Designing a minibinder against a cyanobacterial cupin

A surface that sets acidic side chains beside aromatic rings, mostly on loops, poses a double problem: a binder must cover the rings without burying charges unpaired. Such was the site on this cupin domain-containing protein from Cyanophyceae. All structures and binding outcomes here were computed, not measured.

Target sequence: MATVMRSTFLPVDWPTVGICFSSSVSHSPSREGFAMGSDRLFRAVDFMQLSDDEPIRSVIVETAEAVVVAWYVKPGQRIAAHVHPSGQDTWTILSGHGTYLTEASGSALAITAGDVVVAPVGCVHGVSNHGQEPLTFISVVSPADAGFEPMPDALTPTSPLSS

Starting binder, 93 residues: NEEGRRERISDEELERVAERIREEFPEEERERFERLKRMLFRRLREKVPSAEDREDYLRGMNKEGQYFYNMLDRRDRPIFLEFMKKLIKRLSQ

The predicted pose of the binder on its target:
């Protein structure tokens, strides 16, 4: 008799987390840009999605040239270190504070509202919110098809002193 | 049986299974598949160093799979989902 570890299992239908906006991804345009004026103004707050688990990658708009993402990172949450092998990720910080990872070795920078941080192609980046207020920002990944590769978990920022 | 394959799978067999799955994808999607496979297998080796435990990890990877799906570009998502479905089906046999 087989020892059943519940050979089930990953849900056959994975949840539609964050899909209502990211799957609508502004279109598969025959054109790179937007055709209509109503498709050109977006309010970032309308795209902020809250989660008690991992922060949600909420796509505001995408063209071939870039994907624009709204991020809401609760106190105690983080976006694990990763790279975009074929693209740059530019963050504009809207509110709150964070510890932004800049190196696989754990180097980090303190970031706050008004800051712009850039992860060039292939550069490690991530963030932890160790504060008591939400960290919110806009990410622009360019080009849109930039790829994603996670880094080992041990590469999260471990100490503010290293910044 | 233990279903010997279910019980244990070596890194080499996991790579062979993934290669067979890759061949089921259209040629224009294979480069993207290969990047996604590399991402997944790197994470798997990081999280579950023992080859004996890797099949069980893949079967239990619901939260990790949702995280990857959340982070992936919309072009990668359907390929990743199909890869995971095929991989889990293969490992369940």
């Amino acid at each position: 008799m087989a020892t059943v570890m519940r050979s089930t299992f990953l849900p056959v239908d994975w949840p539609t987390v964050g899909i209502c906006f990211s799957s609508s991804v502004s279109h598969s345009p025959s054109r790179e840009g937007f055709a209509m004026g109503s498709d050109r103004l977006f309010r970032a707050v309308d795209f902020m999605q809250l989660s008690d688990d991992e922060p949600i990658r909420s796509v505001i708009v995408e063209t071939a040239e870039a994907v624009v993402v709204a991020w809401y990172v609760k106190p105690g949450q983080r976006i694990a270190a990763h790279v975009h092998p074929s693209g740059q990720d530019t963050w504009t910080i809207l509110s709150g504070h964070g510890t932004y990872l800049t190196e696989a070795s754990g180097s980090a920078l303190a970031i706050t509202a008004g800051d712009v941080v850039v992860a060039p192609v292939g550069c490690v980046h991530g963030v932890s919110n160790h504060g008591q207020e939400p960290l919110t920002f806009i990410s622009v990944v360019s080009p849109a098809d930039a790829g994603f590769e996670p880094m080992p978990d041990a590469l999260t920022p471990t100490s503010p002193l290293s910044s | 049986n233990e279903e010997g394959r279910r019980e244990r799978i070596s890194d080499e067999e996991l790579e062979r299974v993934a290669e067979r799955i890759r061949e089921e994808f259209p040629e224009e999607e294979r480069e993207r598949f290969e990047r996604l496979k590399r991402m997944l297998f790197r994470r798997l080796r990081e999280k579950v160093p023992s080859a004996e435990d890797r099949e069980d990890y893949l079967r239990g990877m619901n939260k990790e799979g949702q995280y990857f799906y959340n982070m992936l570009d919309r072009r990668d998502r359907p390929i990743f989902l199909e890869f995971m479905k095929k991989l889990i089906k293969r490992l369940s046999q």

Each variant carried substitutions in the binder and was compared with the template, the best design up to that point.

1. Lys85→Val changed a helix 4 residue with no steady target contact. The variant was predicted to underperform the template. Val85 found no partner either, and in a shifted pose binder Ile88 reached target Phe9 while binder Tyr67 left target Glu54. Valine's poor helix propensity may have contributed.

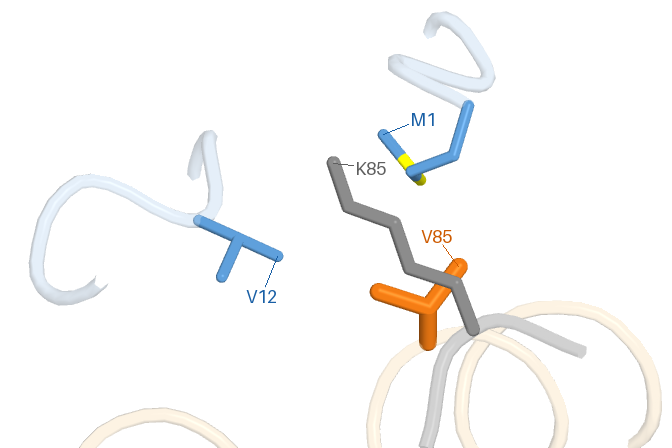
Lys85→Val near target Met1 and Val12, with the old side chain gray, the new one orange and target residues blue. The close-ups each come from a single predicted structure, whose polar contacts are dashed; the text goes by what most predictions agree on, which may be fewer bonds.

2. Ile79→Val shortened another helix 4 residue lacking steady target contact. It boosted predicted affinity and was carried into the template. Val79 also stayed off the target, but the pose moved: binder Arg74 gained packing on target Ala64 and a salt bridge to target Asp145, and binder Arg77 paired with target Glu62. The benefit was probably indirect.

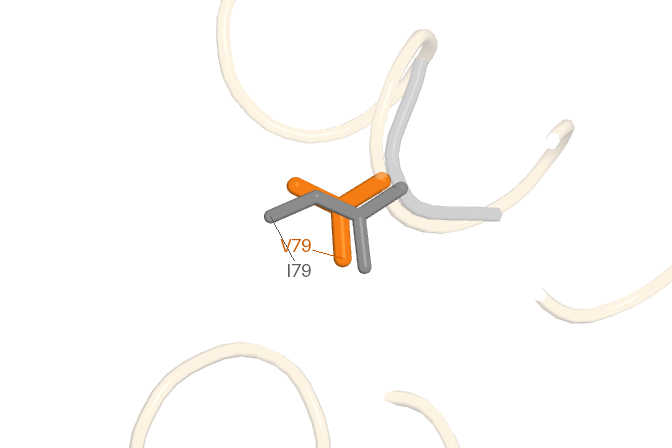
Ile79→Val, with the old binder laid onto the new pose and no target residue close enough to draw.

3. Gln66→Lys + Asp73→Ser altered a helix 3 residue lying on target Trp14 and a loop residue that hydrogen-bonded to the target's Gly147 backbone, beside the like charge of target Asp145. Predicted binding weakened. Lys66 kept the ring contact, Ser73 only grazed the target, and binder Arg74 and Arg75 lost their bonds to Asp145. Any relief of repulsion was apparently outweighed.

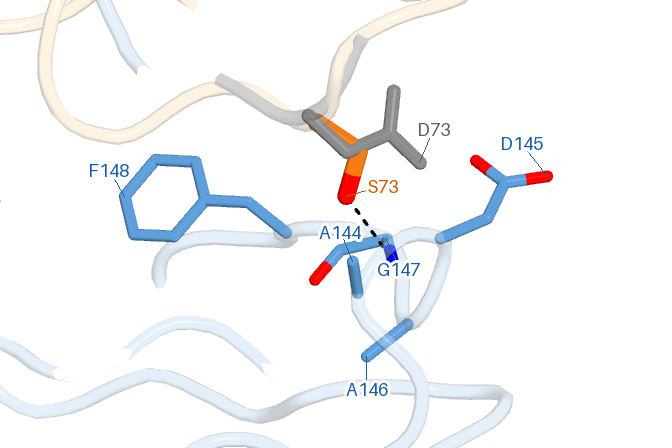
Asp73→Ser beside target Asp145 and Gly147.

4. Ser92→Thr branched a helix 4 residue that brushed target Arg6 and Phe9. The computed verdict was unfavorable. Thr92 had no steady contact, and the shifted pose traded distant interactions, losing the salt bridge from binder Arg43 to target Glu54 but gaining others. No local cause was evident.

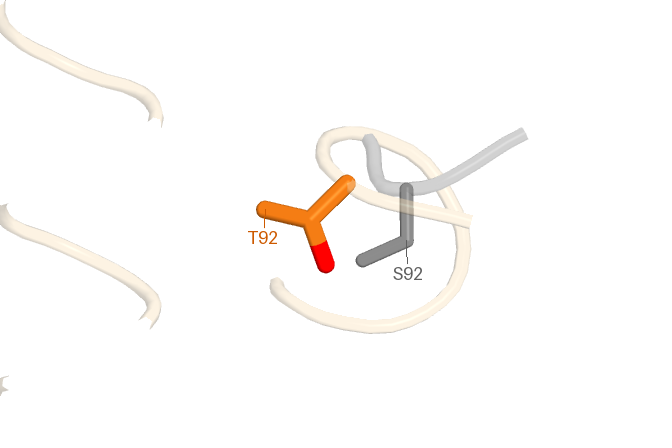
Ser92→Thr, with the old binder laid onto the new pose and no target residue within drawing range.

5. Gln66→Lys, now alone, replaced the glutamine on target Trp14. This binder was expected to bind less well than the template. Lysine still covered the ring, but binder Arg74 and Arg75 again lost their bonds to target Asp145. Those losses in variant 3 therefore need not have come from Ser73.

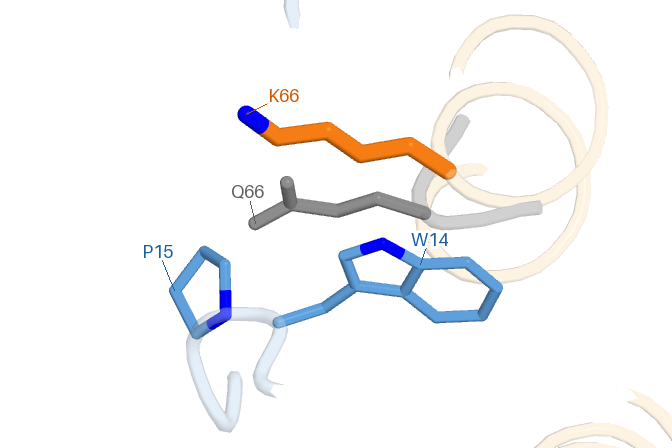
Gln66→Lys beside target Trp14 and Pro15.

6. Asn1→Tyr + Arg74→Lys changed the noncontacting N-terminus and the loop arginine that packed on target Glu62 and Ala64 and paired with target Asp145. The pair compromised predicted affinity. Tyr1 made no steady contact, and Lys74 barely reached the acids. Lysine's loss of the broad guanidinium group was the likelier cause, though it was not tested alone.

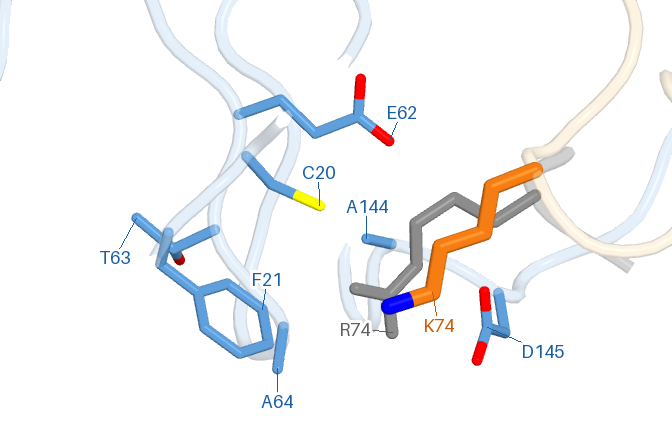
Arg74→Lys among target Glu62, Ala64 and Asp145.

7. Arg74→Phe + Ile88→Lys replaced that same arginine and a helix 4 residue resting on target Phe9 and Val12. Modelled binding was greatly weakened. No reliable pose emerged, so new contacts could not be read. A ring between acids or a charge against nonpolar groups could each have been responsible.

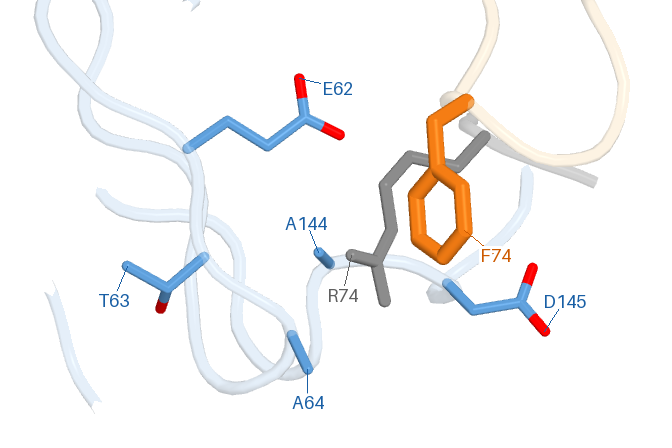
Arg74→Phe with target Glu62, Ala64 and Asp145.

8. Asn1→Val + Arg43→Lys altered the N-terminus and a helix 2 salt bridge to target Glu54. The prediction was unfavorable. Neither new residue held a contact, and binder Arg42 lost its hydrogen bond to the target's Pro150 backbone. Lysine's shorter reach was a plausible, unisolated cause.

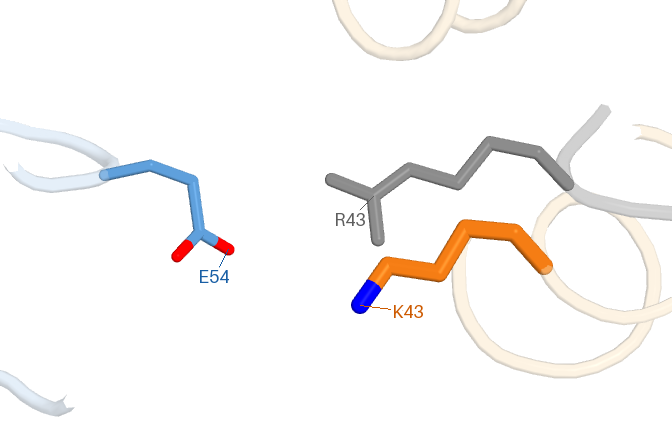
Arg43→Lys near target Glu54.

9. Met39→Ile changed a helix 2 residue packed on target Phe148 and Pro150. The variant was predicted to fall far below the template. Ile39 touched target Glu149 and Pro150 but missed the ring, and the pose shifted, moving binder Arg74's salt bridge from target Asp145 to Glu62. Reaching Phe148 probably required a longer, unbranched chain.

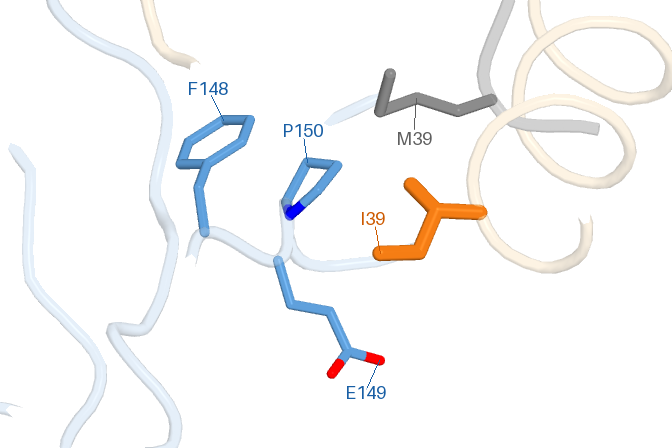
Met39→Ile against target Phe148, Glu149 and Pro150.

10. Arg75→Lys replaced a loop residue that packed on target Asp145 and hydrogen-bonded to its backbone. Computed affinity dropped sharply. Lys75 held no steady contact, and binder Asp73 and Arg74 lost packing too. Charge alone seemed insufficient; arginine's shape and hydrogen-bond donors probably organized this loop.

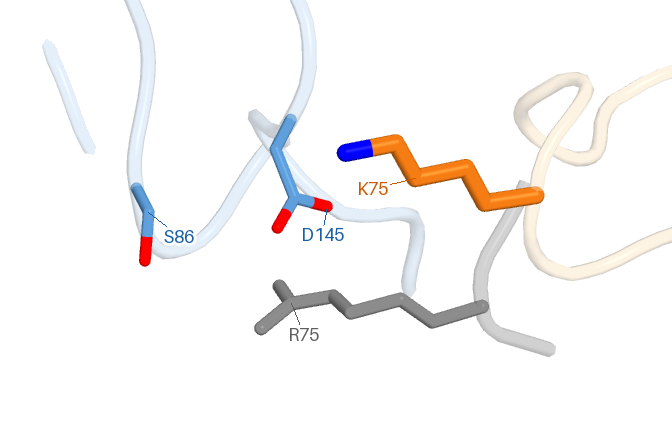
Arg75→Lys near target Ser86 and Asp145.

11. Tyr57→Gln + Gln66→Lys combined a helix 3 position lacking steady target contact with the one on target Trp14. Predicted binding was essentially unchanged, and the template stayed. Lys66 remained on the ring, and binder Arg74 gained packing on target Asp145. Since Lys66 alone had fared worse, Gln57 may have compensated indirectly.

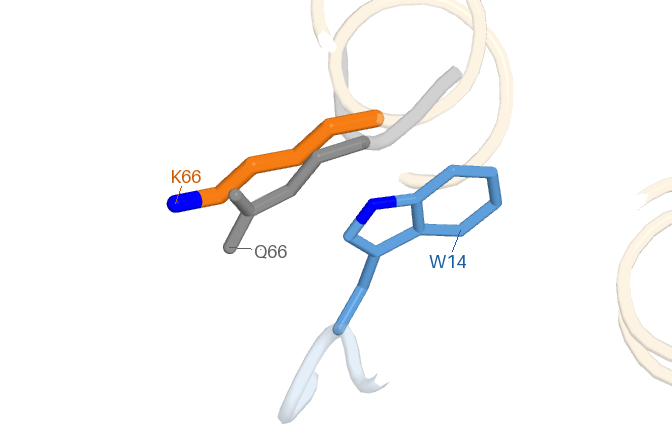
Gln66→Lys beside target Trp14.

12. Glu7→Phe + Asp73→Gly changed a noncontacting loop residue and the aspartate bonded to the target's Gly147 backbone. The modelled outcome was unfavorable. Phe7 found no partner, Gly73 merely grazed Gly147, and binder Arg74 lost target Ala64 and Asp145. Glycine may have loosened the loop, although Phe7 could have shared the blame.

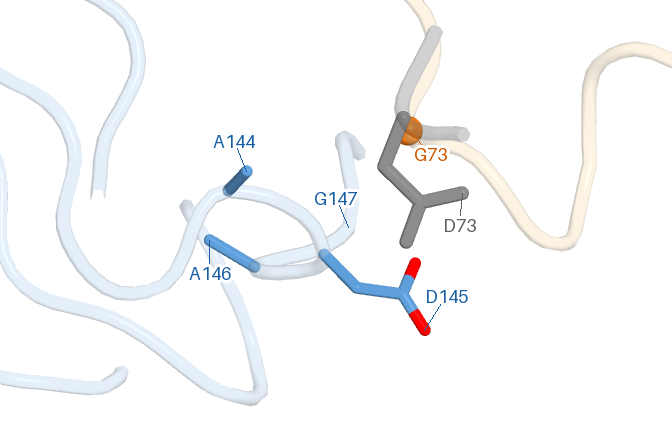
Asp73→Gly beside target Asp145 and Gly147.

13. Tyr57→Gln + Phe68→Leu joined the noncontacting tyrosine's replacement to that of a helix 3 ring packed on target Phe148 and Pro150. The variant was predicted to outperform the template and replaced it. Gln57 stayed off the target, Leu68 only brushed Phe148, and binder Arg74 added packing on target Ala144. The ring at 68 was apparently dispensable, but neither substitution could be credited alone.

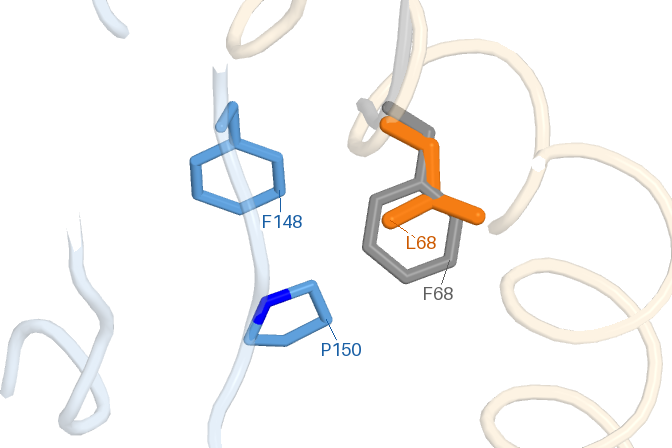
Phe68→Leu near target Phe148 and Pro150.

14. Met71→Ile changed a helix 3 residue touching target Arg57, Trp71 and Phe148. It severely compromised predicted affinity. Ile71 kept Arg57 and Phe148 but missed the target's Trp71, and binder Leu72 came off Phe148. Methionine's flexible length probably reached where a branched chain could not.

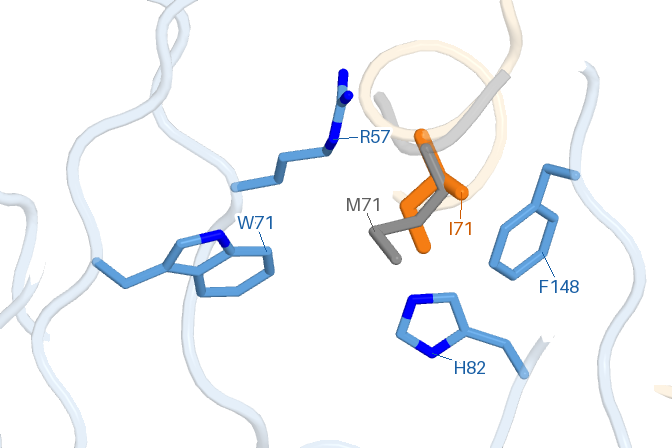
Met71→Ile among target Arg57, Trp71, His82 and Phe148.

15. Glu46→Ser removed a helix 2 charge close to target Asp153. Computed binding stayed about the same, and the substitution was not kept. Ser46 made no steady contact. The repulsion had probably been mild, perhaps screened by water.

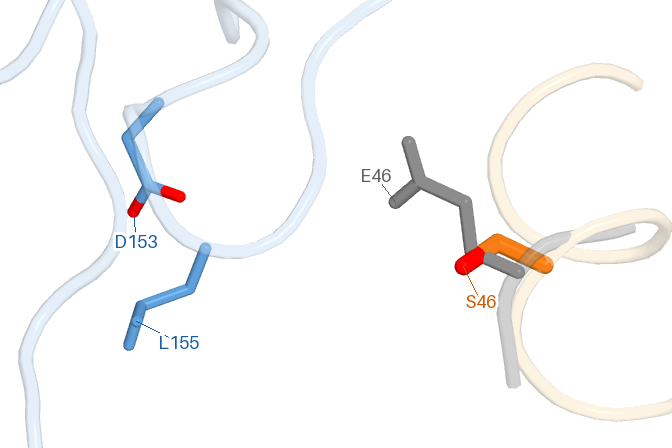
Glu46→Ser near target Asp153 and Leu155.

16. Asn70→Tyr enlarged a helix 3 residue that made a backbone hydrogen bond with target Arg57. The predicted verdict was strongly unfavorable. The complex could not be placed with confidence, so crowding by the bulky ring remained only a plausible explanation.

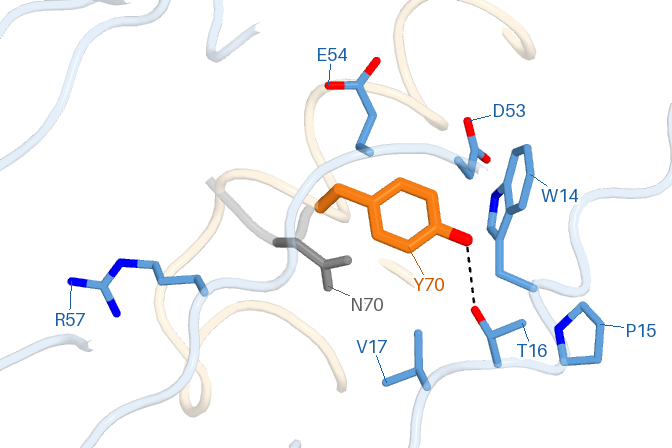
Asn70→Tyr with target Trp14, Glu54 and Arg57.

17. Gly65→Leu added a side chain where helix 3 just grazed target Trp14. This binder was predicted to do far worse than the template. Leu65 packed on the ring, but the pose shifted, binder Phe80 lost Trp14 and binder Leu58 lost target Phe9. The added bulk probably wedged the surfaces apart.

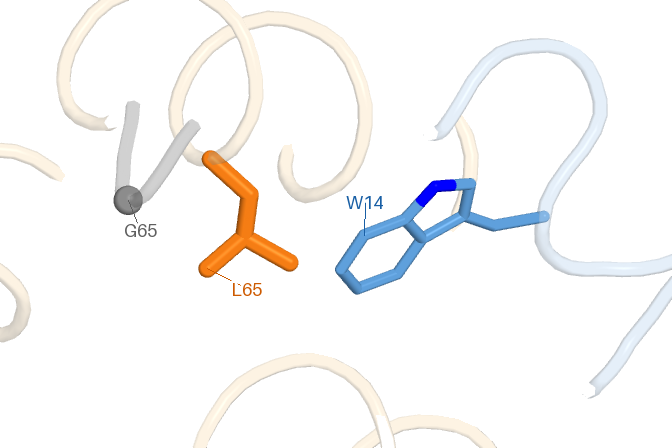
Gly65→Leu beside target Trp14.

18. Lys63→Asn + Leu72→Ile changed a helix 3 salt bridge to target Asp53 and a loop residue packed on target Phe148. Together they lowered predicted affinity. Asn63 lost the bridge, Ile72 scarcely met the ring, and binder Leu58 left target Phe9. Either substitution could have accounted for the decline.

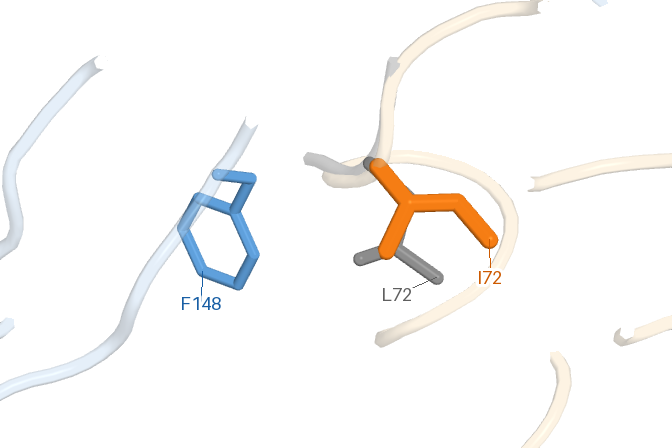
Leu72→Ile near target Phe148.

The best design was variant 13, carrying Tyr57→Gln + Ile79→Val + Phe68→Leu. It was predicted to bind far better than the starting binder, with a confidently modelled interface.

Final binder: NEEGRRERISDEELERVAERIREEFPEEERERFERLKRMLFRRLREKVPSAEDREDQLRGMNKEGQYLYNMLDRRDRPVFLEFMKKLIKRLSQ

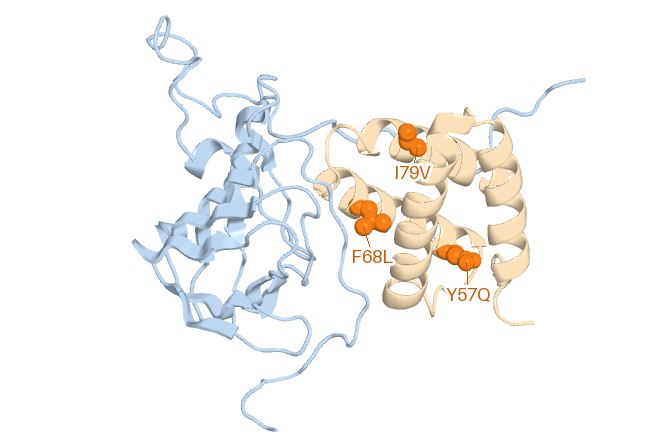
The final complex, with the target pale blue, the binder pale orange and side chains that differ from the start as orange spheres.

For this target, the predictions favored long, flexible methionines at binder positions 39 and 71, which covered target Phe148 together with binder Leu72. They favored arginines at binder positions 74 and 75 against target Asp145, and the best design also paired binder Arg43 and Lys63 with target Glu54 and Asp53. Its Phe80, Leu81 and Met84 lay on target Trp14, and its Leu58 and Ile88 on target Phe9. The binder fared best with glycine at 65, asparagine at 70 and aspartate at 73.

The predictions argued against shortening the methionines to isoleucine, treating lysine as equivalent to arginine, or adding bulk at 65 or 70. Removing a like charge brought no predicted gain in the variants tried, whereas the favored substitutions all made side chains smaller, mostly away from direct contact.